Edits to a nanobody directed at an ATP-cone domain-containing protein

A phenylalanine stands out on the helical surface of the target, an ATP-cone domain-containing protein, with acidic side chains around it and a leucine farther along the helix. All structures and binding changes described here are computed from predicted interfaces, and none is measured.

Target sequence: MTLVVKRKGRKEAFDEKKLYASIFAACQECGLENEKSEHISEKIVHELNAHLKDRHEVNSTEIFGFVIEKLARLNEAVAFMYETHRDLVRS

Starting nanobody: QVQLVESGGGLVQAGASLRLSCAASGSIDDSRVVLIGWYRQAPGKQRELVAAINVRKRRTNYADSVKGRFTISRDRAKNMVYLQMNSLKPEDTAVYYCNFQFKDGGRKYGSWGQGTQVTVSS

A model of the two together, with the target as the first chain:
Amino acid sequence: MTLVVKRKGRKEAFDEKKLYASIFAACQECGLENEKSEHISEKIVHELNAHLKDRHEVNSTEIFGFVIEKLARLNEAVAFMYETHRDLVRS
Amino acid sequence: QVQLVESGGGLVQAGASLRLSCAASGSIDDSRVVLIGWYRQAPGKQRELVAAINVRKRRTNYADSVKGRFTISRDRAKNMVYLQMNSLKPEDTAVYYCNFQFKDGGRKYGSWGQGTQVTVSS
């Protein structure tokens, strides 16, 4: 299981359900229908899991950057909202 | 508390321009503003983002359907936000809302006004 290293050095298990929900919420704010929102959320989580294959640890900033980059290729507005929402939530 | 009042809507023909205004009043701590956006909601549809400013990063983004036609701007001194809408199409018909989103202990905080109706006839 890959551990996420937070800014202060704390480690926690990667929570793909939390990531999915965050992406889904950004999609909904952009007005995407449920089916499209699910597709994008599932695709990004799947690609991140593949990226993290065989990784023991990863910085949370690497995960964030990966997600934004992949989202931007699919829908620029969703990537923008996902990035902006991180600025609203303290980690 | 921040209070938002949208104005500038109306009935126009396709191809026309409109400029929407959003007056923000009340106690605004600018250092806490993270996002300023315009959203719209057509009857029977969910509310969707039209244009937004990420205040901290000073970046803007637009829905694909309005890119090149709409421009969001802000006058910080007047606490006003604008949406310039050019080349209007019937599919732009909706109630338009502005929204400020703030950070407050990690929580998203914001409010919505009553909106302003934009109707574009062919």
């Amino acid at each position: 299981m890959t551990l996420v290293v937070k800014r202060k050095g704390r480690k926690e298990a990667f929570d793909e359900k939390k990531l999915y929900a965050s992406i889904f919420a950004a999609c909904q704010e952009c007005g995407l229908e449920n089916e499209k929102s699910e597709h994008i959320s599932e695709k990004i989580v799947h690609e991140l899991n593949a990226h993290l294959k065989d990784r023991h640890e990863v910085n949370s900033t690497e995960i964030f950057g990966f997600v934004i980059e992949k989202l931007a290729r699919l829908n620029e507005a969703v990537a923008f909202m996902y990035e902006t929402h991180r600025d609203l939530v303290r980690s | 508390q921040v209070q938002l009042v949208e104005s500038g809507g109306g009935l126009v023909q396709a191809g026309a321009s409109l400029r929407l205004s959003c007056a923000a009043s009340g106690s605004i701590d600018d250092s806490r503003v993270v996002l300023i956006g315009w959203y719209r909601q057509a009857p029977g549809k969910q509310r969707e983002l039209v244009a937004a400013i990420n205040v901290r990063k000073r970046r803007t983004n637009y829905a694909d359907s309005v890119k090149g036609r709409f421009t969001i701007s802000r006058d910080r001194a007047k606490n006003m936000v604008y949406l310039q809408m050019n080349s209007l199409k019937p599919e732009d018909t909706a109630v338009y809302y502005c929204n400020f989103q703030f950070k407050d202990g990690g929580r998203k905080y914001g409010s919505w006004g009553q909106g302003t109706q934009v109707t574009v006839s062919s």

Numbering runs sequentially along each chain and follows no antibody scheme. Edited residues belong to the nanobody, and the partners named for them belong to the target. At the start, CDR2 faces the phenylalanine, F80, while CDR1 and CDR3 meet target L88 and the framework reaches target E29. Each candidate is built on the running best, initially the starting nanobody, and compared with it.

The first candidate, G106→D with K108→P in CDR3, comes out behind in the prediction. G106 originally grazes L88 and V89, and K108 rests against L88. The variant has no reliable placement, so contacts cannot explain the result, and neither edit is kept.

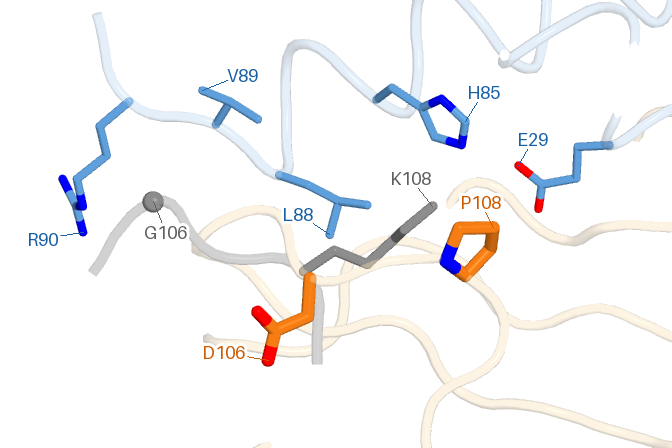
G106→D and K108→P are laid onto the earlier pose near target H85, L88 and V89, with old side chains gray, new ones orange and target residues blue. In every panel, a dashed line is a polar contact in that particular model; only those that persist from model to model count as bonds in the text.

T60→V with N61→Y in CDR2 is expected to enhance affinity. Position 60 only brushes F80 either way, but the tyrosine extends the contact of position 61 from F80 to E76 and A77, a plausible benefit of its larger surface. Nanobody Y39 shifts its hydrogen bond to the backbone of E29, and nanobody L49 loses its own bond there. Both edits enter the running best.

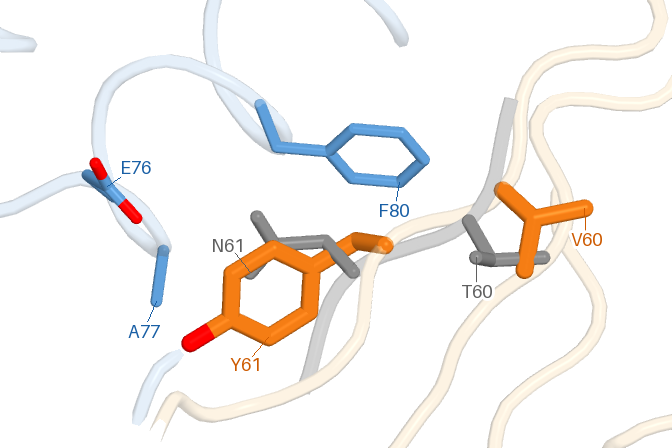
T60→V and N61→Y are shown with target E76, A77 and F80.

I53→H with Y61→L, also in CDR2, is predicted to be harmful. Leucine keeps the tyrosine's partners, while histidine gives up the faint contact of I53 with F80, and nanobody Y39 loses its bond to E29. The cost cannot be assigned to either edit, and both are dropped.

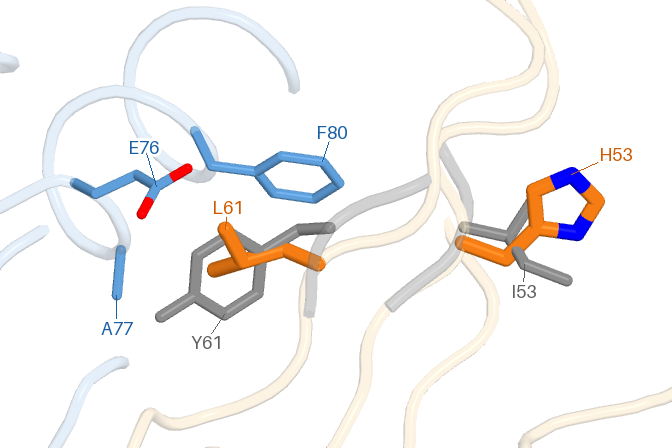
I53→H and Y61→L are shown with target E76, A77 and F80.

For N54→V with Y61→L, the prediction is a large loss of affinity, and the pair is discarded. N54, in CDR2, lies against F80 and T84 and hydrogen-bonds to T84 and D87, bonds that a valine side chain cannot make. The variant cannot be placed with confidence. Since L61 still allowed a pose in the previous candidate, N54→V is the likelier cause.

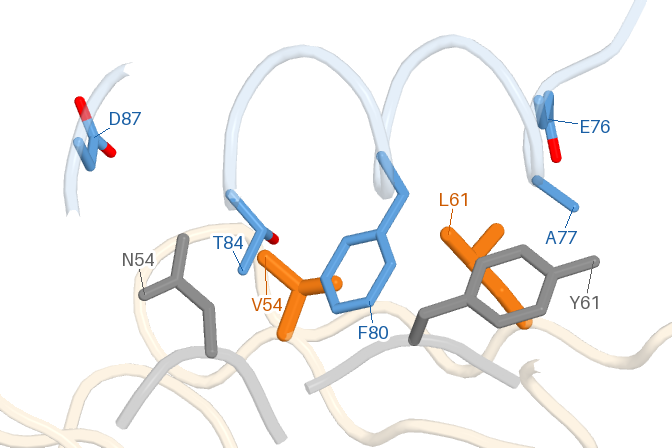
N54→V and Y61→L are shown with target E76, A77, F80, T84 and D87.

A52→T with R56→K in CDR2 is predicted to be severely damaging. A52 sits against F80, whereas R56 only skims D87. A branched threonine might crowd the ring, but without a dependable pose this remains a guess. The running best stands.

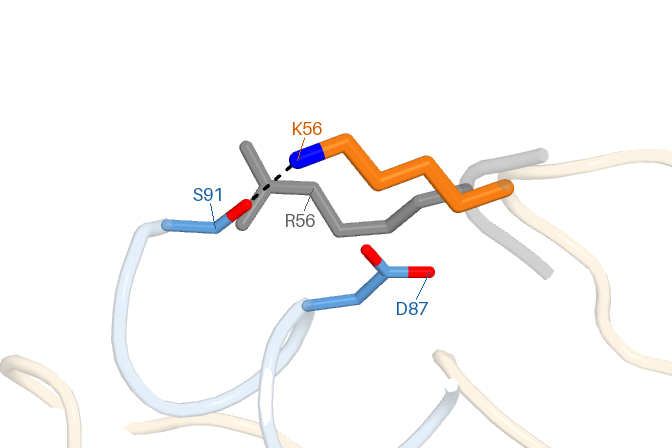
R56→K is shown with target D87 and S91.

V34→P in CDR1 with I53→L in CDR2 is expected to reduce affinity. Proline maintains the contact with L88, but leucine loses the light touch on F80, and nanobody N54 no longer lies against T84. New contacts, from nanobody L35 to F80 and nanobody K108 to H85, apparently fail to compensate. Neither edit is retained.

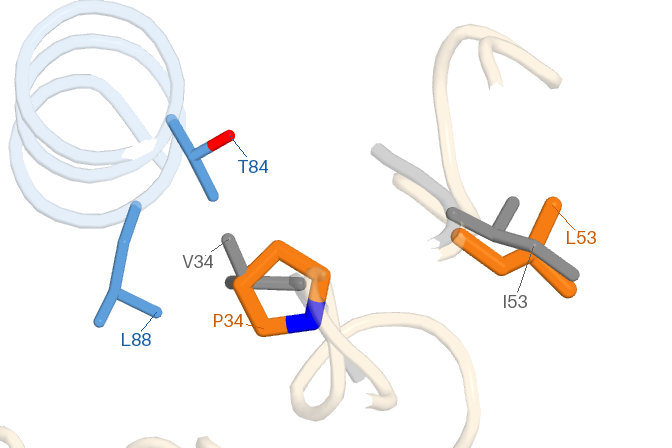
V34→P and I53→L are shown with target T84 and L88.

K103→R with K108→Y in CDR3 is predicted to be tolerated, leaving affinity about unchanged. Arginine meets L88 as the lysine does. Tyrosine keeps the contact that K108 has with H85 in this design, and adds L88 and a hydrogen bond to the H85 backbone. These additions bring no evident gain, so the running best stays.

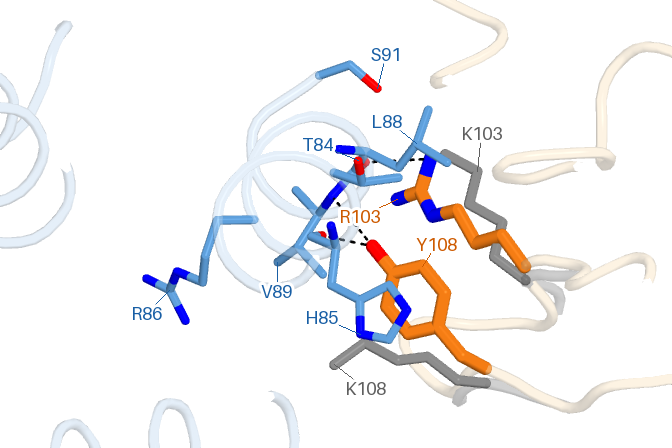
K103→R and K108→Y are shown with target H85, L88 and V89.

Y61→I in CDR2 with K108→P in CDR3 comes out ahead in the prediction and becomes the running best. Isoleucine still covers E76, A77 and F80, while position 108 moves from H85 to V89, a nonpolar partner suited to proline. Nanobody Y39 regains its bond to the E29 side chain. Proline is thus acceptable here, which casts suspicion on G106→D in the first candidate, although the backgrounds differ.

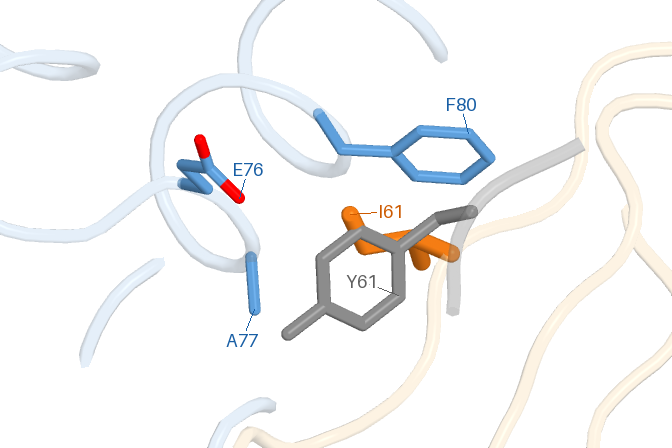
Y61→I is shown with target E76, A77 and F80.

K57→R in CDR2 with Q101→K in CDR3 is predicted to be advantageous. Arginine preserves the salt bridges to E83 and D87 and also lies against both residues, despite approaching the positive R90. Lysine trades the glutamine's hydrogen bonds to E29 and H85 for a salt bridge to E29 and contact with L88. Both changes suit an acidic surface, either may contribute, and both are carried forward.

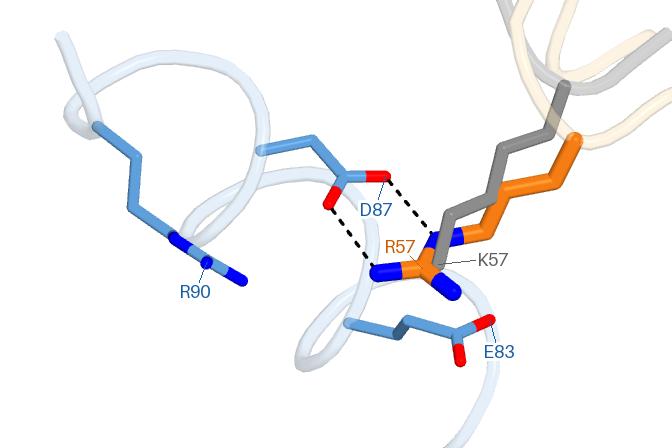
K57→R is shown with target E83, D87 and R90.

I61→N in CDR2 with G110→E in CDR3 is predicted to be helpful. The restored asparagine touches A77 and F80 but gives up E76, and position 110 has no lasting partner before or after. Nanobody K103 regains contact with L88, but the contacts offer little explanation beyond that. The pair joins the running best.

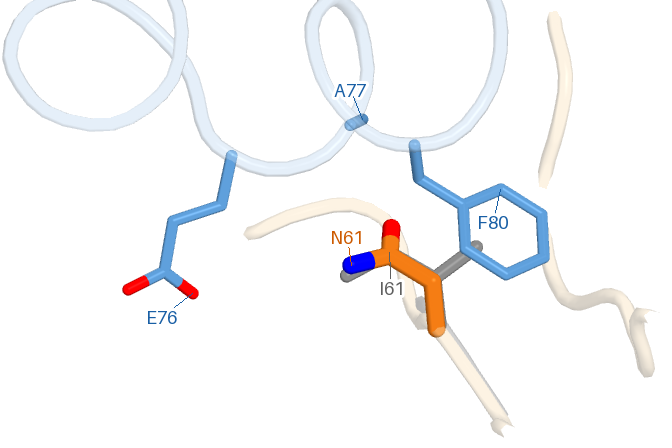
I61→N is shown with target E76, A77 and F80.

R59→K with V60→I in CDR2 is predicted to be harmless but no improvement. Lysine keeps the salt bridge to E83, and isoleucine is as marginal to F80 as valine. Either positive side chain appears to serve at 59. The running best is unchanged.

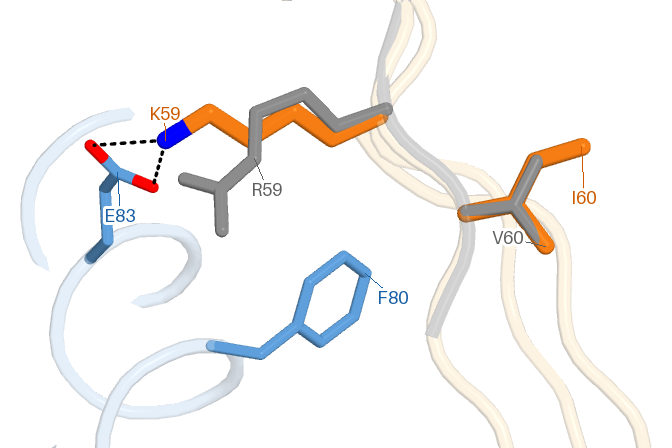
R59→K and V60→I are shown with target F80 and E83.

With V34→N in CDR1 and N54→K in CDR2, the candidate falls behind in the prediction. Position 34 still meets L88, though with a polar group. Lysine lies along F80, E83 and T84, bonds to the F80 backbone and forms a salt bridge with E83, but the asparagine's hydrogen bonds to T84 and D87 are gone. The exchange may be a poor one, and both edits are set aside.

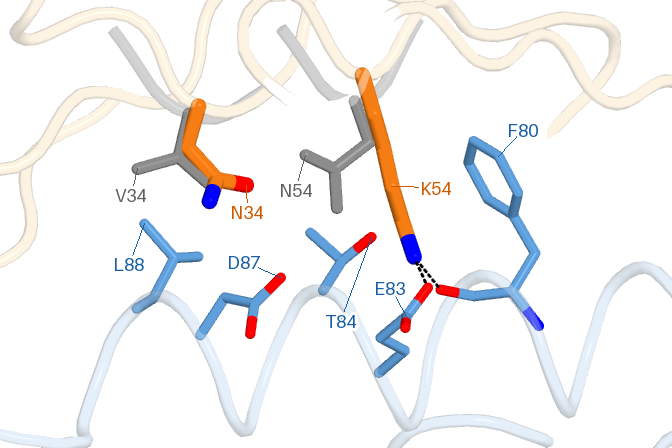
V34→N and N54→K are shown with target F80, E83, T84, D87 and L88.

N61→S in CDR2 with P108→L in CDR3 is expected to lower affinity. The shorter serine keeps F80 but loses A77, and leucine keeps L88 but loses V89. Reduced nonpolar contact at either place could account for the result. Neither edit is adopted.

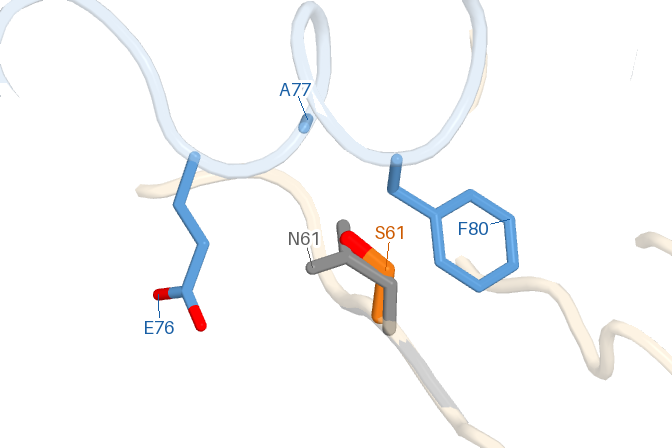
N61→S is shown with target E76, A77 and F80.

N54→D with R56→Y in CDR2 is predicted to be very harmful. Aspartate resembles asparagine in shape and still touches F80, but it loses the bonds to T84 and D87 and places a negative charge beside D87. Tyrosine makes fuller contact with D87 than R56 does, yet removes a positive charge. Repulsion is a reasonable inference, and the candidate is dropped.

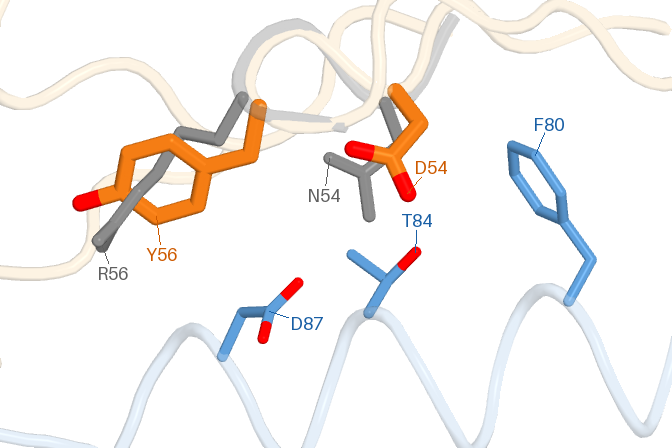
N54→D and R56→Y are shown with target F80, T84 and D87.

N54→Y with R59→G in CDR2 comes out far behind in the prediction and is not kept. The edits replace the amide that bonds to T84 and D87 with a bulky ring and remove a salt bridge to E83. No trustworthy pose emerges to separate their effects.

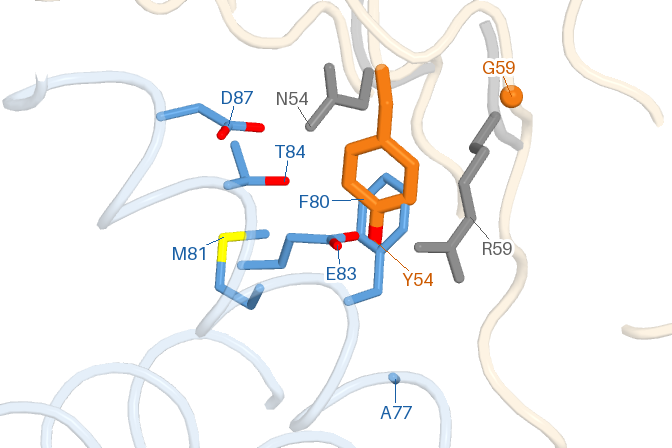
N54→Y and R59→G are laid onto the earlier pose near target F80, E83, T84 and D87.

N54→L in CDR2 with K101→V in CDR3 is expected to reduce affinity sharply. These nonpolar side chains can reproduce neither the hydrogen bonds to T84 and D87 nor the salt bridge to E29. The variant's position on the target is uncertain, and the running best stands.

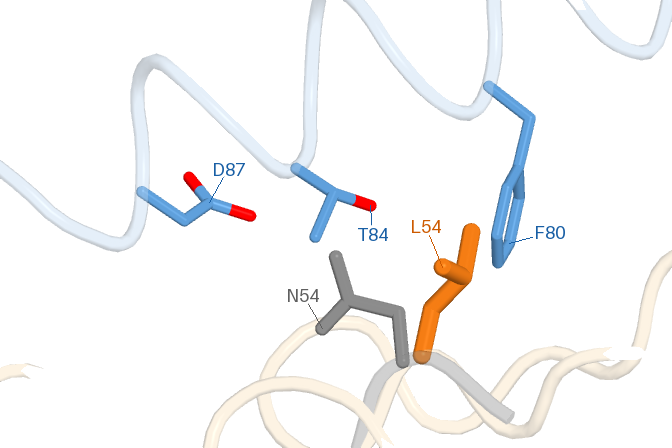
N54→L is laid onto the earlier pose near target F80, T84 and D87.

N54→M in CDR2 with P108→V in CDR3 is predicted to be highly damaging, and the pose shifts. Methionine touches A77 and F80, without the bonds to T84 and D87. Valine contacts T84, D87 and L88 and forms backbone bonds with D87 and V89, while CDR1 loses contacts with T84 and L88. Losing the asparagine's bonds may let the nanobody slide. Both edits are discarded.

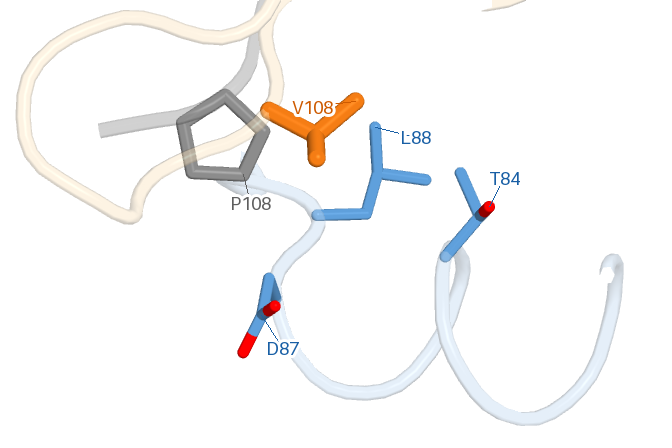
P108→V is shown with target T84, D87 and L88, with the old nanobody laid onto the new pose.

The best design overall carries K57→R, T60→V, Q101→K, K108→P and G110→E, with position 61 back at asparagine. It comes out far ahead of the start in the prediction, and its modelled interface is confident.

Final nanobody: QVQLVESGGGLVQAGASLRLSCAASGSIDDSRVVLIGWYRQAPGKQRELVAAINVRRRRVNYADSVKGRFTISRDRAKNMVYLQMNSLKPEDTAVYYCNFKFKDGGRPYESWGQGTQVTVSS

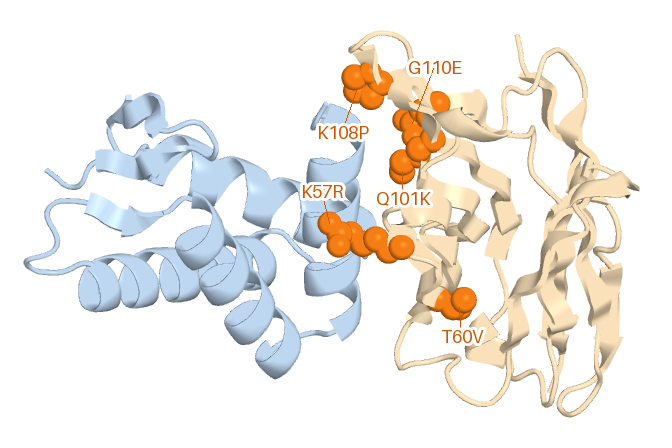
The final complex shows the target in pale blue, the nanobody in pale orange and the side chains that differ from the start as orange spheres.

The predictions favor a binder that surrounds target F80 with a small A52, N54 and a residue at 61 that also reaches A77. Asparagine, tyrosine and isoleucine each serve at 61 in an improved candidate, though reaching A77 does not suffice, as the leucine candidates show. The most consistent preference is for the neutral amide of N54, bonded to target T84 and D87. Every candidate replacing it falls behind, although each also carries a second edit.

The acidic target residues appear to call for positive partners: R57 for E83 and D87, arginine or lysine at 59 for E83, K67 for E76 and K101 for E29. Framework Y39, Q46 and L49 hold the target stretch from Q28 to G31. Nonpolar surface comes from L35 against M81 and T84, V34 and the lysine stems at 101 and 103 against L88, and P108 against L88 and V89. The predictions argue against a negative charge beside D87, against nonpolar or bulky replacements at 54 and, more tentatively, against enlarging A52 or altering I53 or G106.